Student: The target is a galectin from Microcaecilia unicolor: MATDSRISVDHRLNGILIPHSIVTILGKIKPDPDRLGIDFRKDNRNICFHFDVRFKGSKKIVCNNLKDDVYGIEEIKSDISPFSPGKTFKIDIECMEDCFKVSVDDNYLLTFNARMKPLKDINHINIWGDIEFSGCLITLK

The starting design is a 67-residue minibinder: VRLERRREGDRRIAELVAPDGRVLLRVEALGNTIYFPLVPDVNSPLVEEGRAEYEAELQEMVRRAAQ

Where do they meet?

Tutor: The site spans the target's strand segments Ser8 to Arg12 and Phe133 to Leu140, plus the loop around Asn14 and Ile16. The binder's fourth strand pairs with target Cys136 and Ile138 through backbone hydrogen bonds, while its helix lies along target Arg12, Asn14 and Ile16. Every structure and effect on binding here is computed, not measured.

Student: What does L58A do in the binder's helix, where Leu58 just grazes target Arg12?

Tutor: Predicted binding is essentially unchanged, so the starting design remains the current lead. Ala58 grazes target Ile16, and binder Leu38 gains a backbone hydrogen bond with target Ser134. The leucine at 58 seems to contribute little.

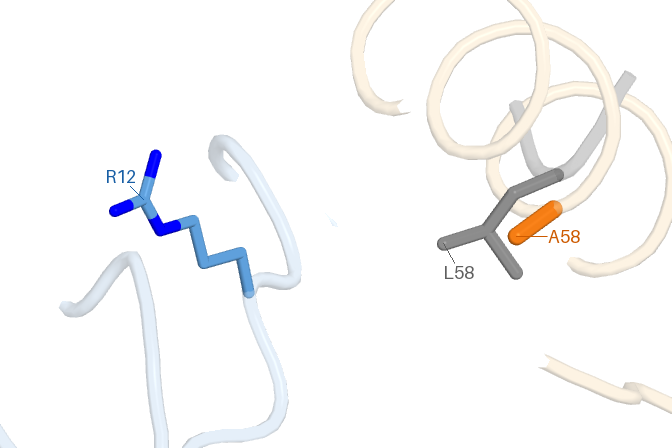
L58A beside target Arg12, with the old side chain gray, the new one orange and the target in blue. Each close-up shows one of several predicted models, with close polar atoms joined by dashes; the discussion ignores those that don't recur across predictions.

Student: Ala66, near the helix's end, brushes target Leu140. What about A66W?

Tutor: It is computed to be neutral and is not kept. Trp66 rests against target Ile18 and Leu140, so extra hydrophobic contact need not bring a benefit.

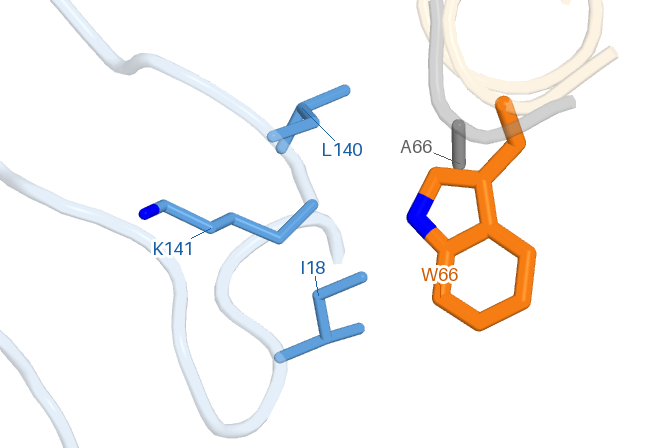
A66W with target Ile18, Leu140 and Lys141.

Student: In the binder's strand, Ile34 pairs its backbone with target Ile138. How does I34L fare?

Tutor: This substitution is predicted to improve binding and enters the current lead. Leu34 makes the same hydrogen bond, so the contacts don't explain the gain. Perhaps branching farther from the backbone fits better.

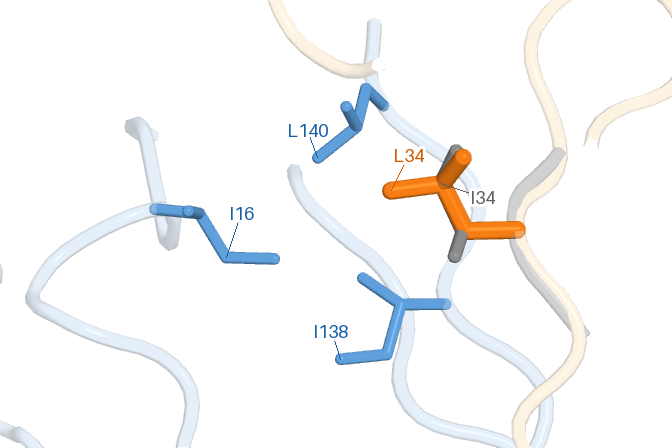
I34L with target Ile16, Ile138 and Leu140.

Student: Next is T33N+R51E. Strand residue Thr33 touches target Leu137 and hydrogen-bonds to Thr139, while the helix's Arg51 lies against the similarly charged target Arg12.

Tutor: The pair is computed to be strongly unfavorable and is dropped. The binder can no longer be placed reliably, leaving no new contacts to interpret. Losing threonine, which suits strands, may outweigh any relief of charge repulsion, but the trial doesn't separate the substitutions.

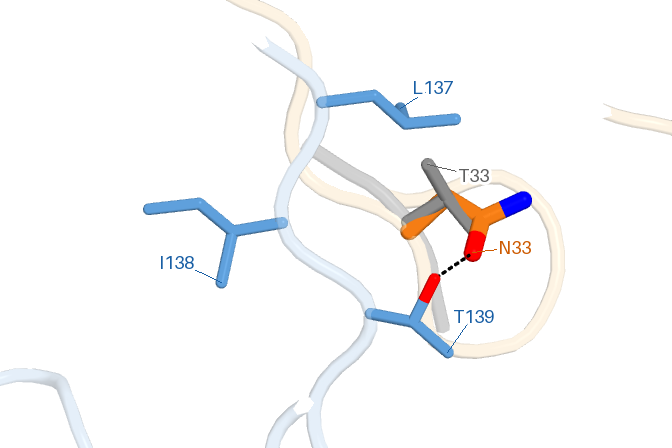
T33N with target Leu137, Ile138 and Thr139.

Student: And A65K, where the helix's Ala65 hardly reaches target Leu140?

Tutor: Predicted binding holds steady, and Ala65 stays. Lys65 leans on target Leu140, and binder Phe36 adds contact with target Cys136. The end of the helix appears to tolerate longer side chains without rewarding them.

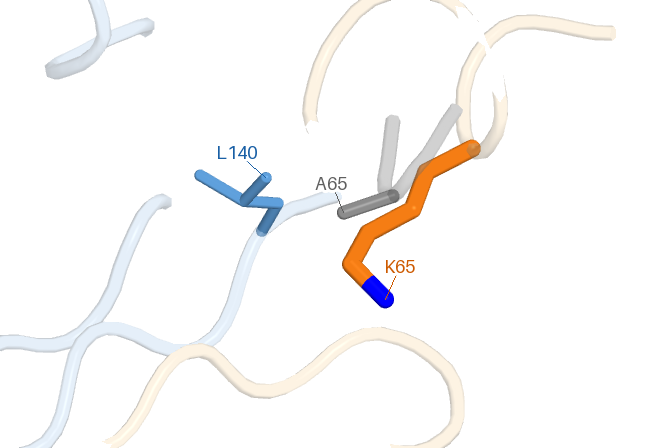
A65K beside target Leu140.

Student: What of N32M+F36L? The binder's loop residue Asn32 hydrogen-bonds to target Leu140's backbone. Its strand residue Phe36 touches target His11 and Ile138 and pairs with Cys136.

Tutor: Together they are predicted to impair binding, so neither is kept. Both retain their backbone pairing. Met32 loses the additional hydrogen bond to target Leu140 and touches Lys141, while Leu36 contacts target His11, Cys136 and Ile138. The lost bond, the lost ring or both could be responsible.

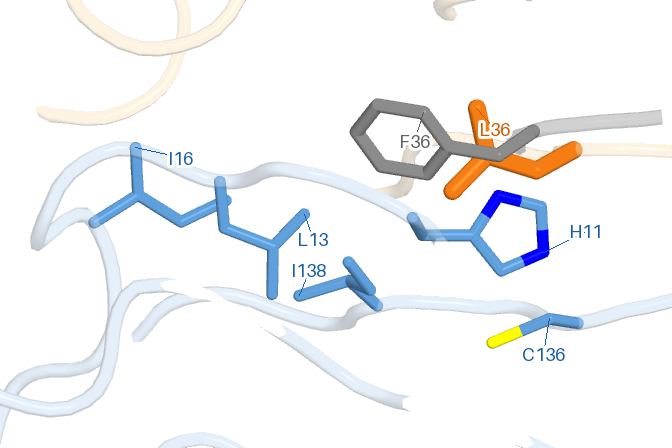
F36L with target His11, Leu13, Ile16, Cys136 and Ile138.

Student: L38A+V42Q changes two binder loop residues. Leu38 sits against target Val9 and Phe133, and Val42 has no consistent contact. What happens?

Tutor: The combination is computed to be favorable, and both join the current lead. Ala38 touches target Phe133 and Ser134 and forms a backbone hydrogen bond with Ser134. Gln42 skims target Phe133, and binder Glu55 loses its packing against target Asn14. A smaller residue at 38 may let the strand pairing extend, though this trial doesn't isolate it.

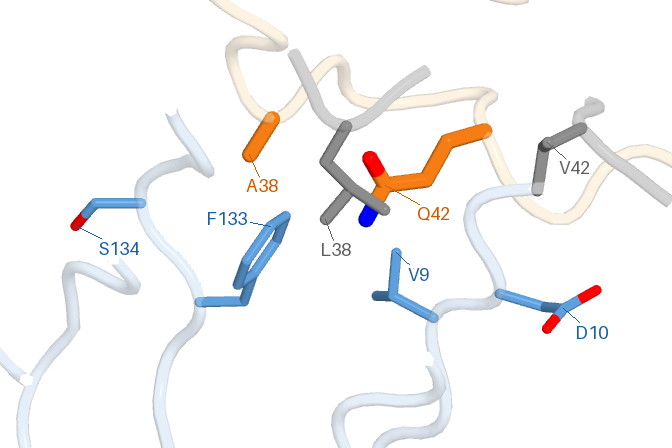
L38A+V42Q with target Val9, Asp10, Phe133 and Ser134.

Student: Binder Phe36 now lies against target His11, Cys136 and Ile138. What does F36I do?

Tutor: It makes little difference to predicted binding, and Phe36 stays. Ile36 keeps the backbone bond to target Cys136 but packs only against His11. Apparently a hydrophobic side chain that suits strands can stand in for the ring.

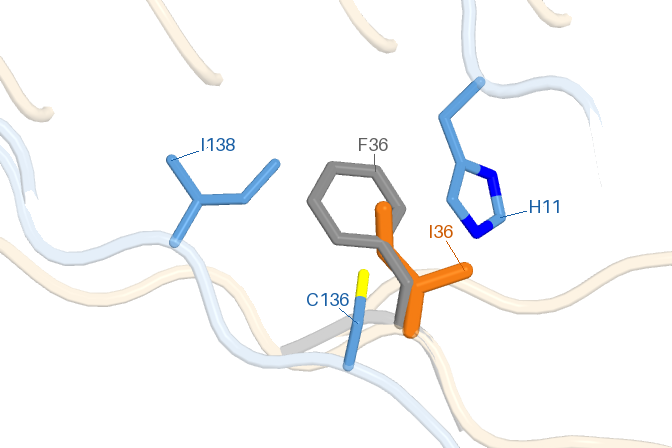
F36I with target His11, Cys136 and Ile138.

Student: And F36N, replacing that same phenylalanine?

Tutor: That is predicted to impair binding severely and is discarded. Asn36 keeps the pairing and adds a hydrogen bond to target Cys136's backbone, but the packing disappears and the binder shifts. A small polar amide is probably a poor cover for this largely nonpolar patch.

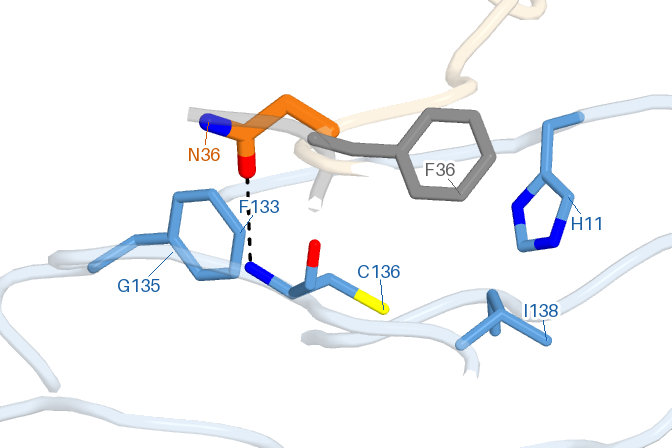
F36N with target His11, Phe133, Gly135, Cys136 and Ile138.

Student: Its strand neighbor Tyr35 rests on target Leu137. How about Y35M?

Tutor: The computed effect is unfavorable, so tyrosine remains. Met35 still touches Leu137, and the contacts alone don't account for the loss. A flat, rigid ring may cover that leucine better than a flexible chain.

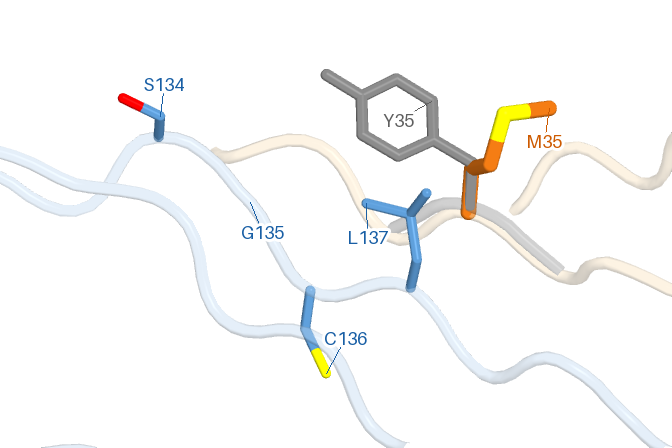
Y35M with target Ser134, Gly135, Cys136 and Leu137.

Student: Back on the helix, Val62 contacts target Ile16. What comes of V62A?

Tutor: It is predicted to improve binding and becomes part of the current lead. Ala62 still contacts Ile16, and binder Ala66 now settles against target Leu140. The smaller side chain plausibly lets the helix sit closer.

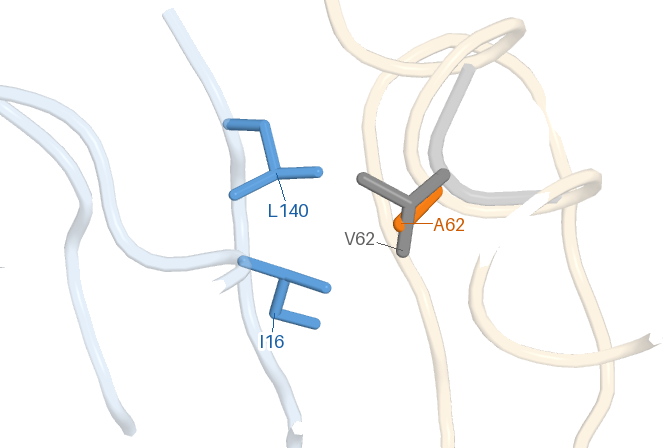
V62A with target Ile16 and Leu140.

Student: What if A62W replaces that alanine next to target Ile16?

Tutor: Tryptophan is computed to be unfavorable, so Ala62 stays. Trp62 hydrogen-bonds to target Ile16's backbone and touches Ile16, Leu17, Ile138 and Leu140. However, binder Gln59 loses its bond to target Leu13's backbone, and binder Ala66 loses its packing against target Leu140. The bulk may prop the helix away, consistent with alanine also outdoing valine.

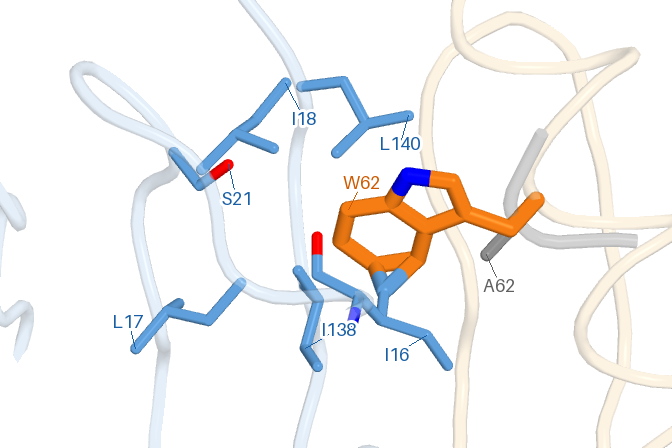
A62W with target Ile16, Leu17, Ile18, Ser21, Ile138 and Leu140.

Student: How does N32E fare, given binder Asn32's hydrogen bonds to target Leu140?

Tutor: Binding is expected to stay about the same, and Asn32 is retained. Glu32 keeps only the backbone pairing with Leu140, which suggests that asparagine's additional bond is dispensable.

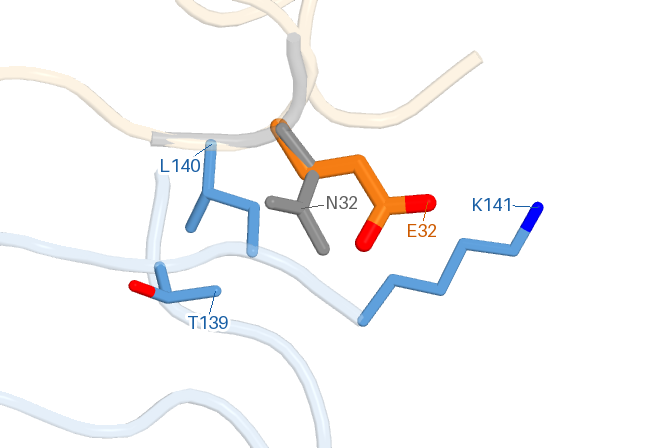
N32E with target Thr139, Leu140 and Lys141.

Student: Consider Y35P+Q59D. Binder Tyr35 covers target Leu137, while the helix's Gln59 touches target Asn14 and hydrogen-bonds to the backbones of Leu13 and Asn14.

Tutor: This pair is predicted to impair binding greatly and is set aside. No dependable arrangement of the complex emerges. Proline lacks a backbone NH and tends to disrupt strands, while aspartate is shorter than glutamine and lacks its hydrogen-bond donor. Either could explain the result.

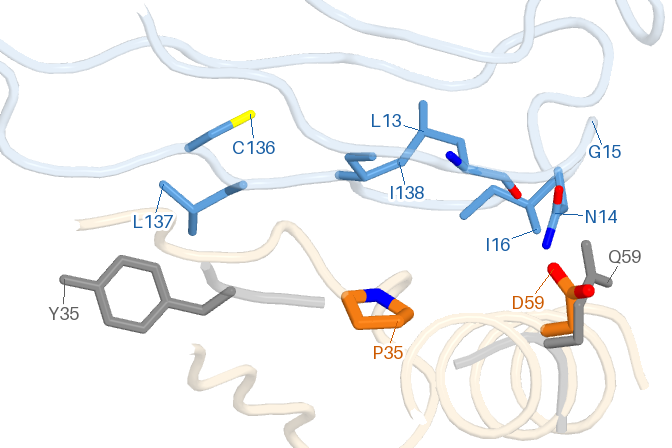
Y35P+Q59D laid onto the earlier design's pose, with target Leu13 to Ile16 and Cys136 to Ile138.

Student: The binder's loop residue Gln42 only skims target Val9 and Phe133. What does Q42A do?

Tutor: The prediction is neutral, and Gln42 stays. Ala42 has no lasting contact with the target. Glutamine thus seems to matter little, which hints that L38A supplies the earlier pair's benefit.

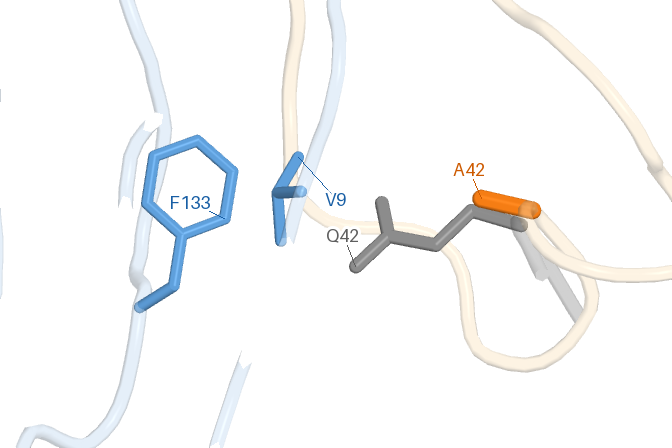
Q42A with target Val9 and Phe133.

Student: And L34W, where binder Leu34 pairs with target Ile138?

Tutor: It is computed to be highly unfavorable and is not kept. Trp34 preserves the pairing and reaches target Ile16 and Leu140, while binder Tyr35 and Glu55 gain packing against target Gly135 and Asn14, respectively. But the binder loses Thr33's bond to target Thr139, Phe36's packing against target Cys136 and Gln59's bond to target Leu13. The large ring probably forces the surrounding interface to rearrange.

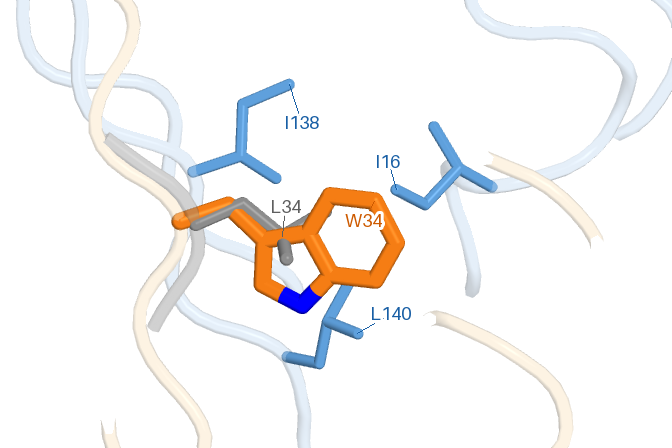
L34W with target Ile16, Ile138 and Leu140.

Student: Which design comes out best overall?

Tutor: The one carrying I34L+L38A+V42Q+V62A. It is predicted to bind far better than the start, with a confidently modelled interface: VRLERRREGDRRIAELVAPDGRVLLRVEALGNTLYFPAVPDQNSPLVEEGRAEYEAELQEMARRAAQ

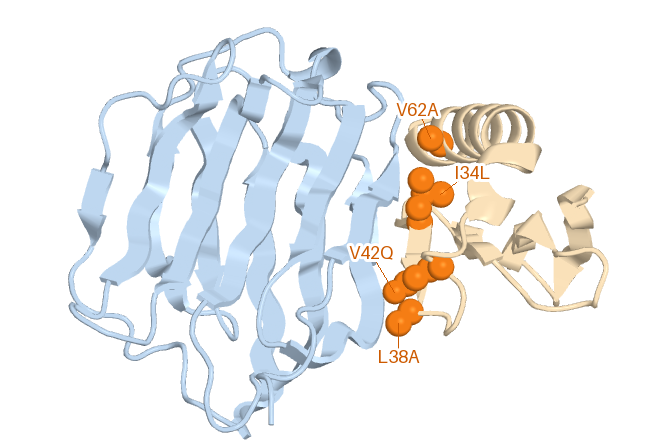
The final complex, with the target pale blue, the binder pale orange and side chains that differ from the start as orange spheres.

Student: So what does this target want from a binder?

Tutor: The predictions favor backbone pairing from binder positions 32, 34, 36 and 38 to target Leu140, Ile138, Cys136 and Ser134. Along that stretch, they prefer leucine at 34, tyrosine over methionine at 35, and hydrophobic phenylalanine or isoleucine at 36. The best design also keeps Thr33 bonded to target Thr139 and has a small alanine at 38, though neither position is varied alone.

On the helix, they favor alanine at 62 against target Ile16, with the binder's polar Glu55 and Gln59 hydrogen-bonding to the target loop around Asn14. Binder positions 42, 58, 65 and 66 look tolerant.

They argue against tryptophan at 34 or 62, a small polar residue at 36, and the pairs T33N+R51E, N32M+F36L and Y35P+Q59D. Here a side chain that fits appears to be worth more than one that simply touches more of the target.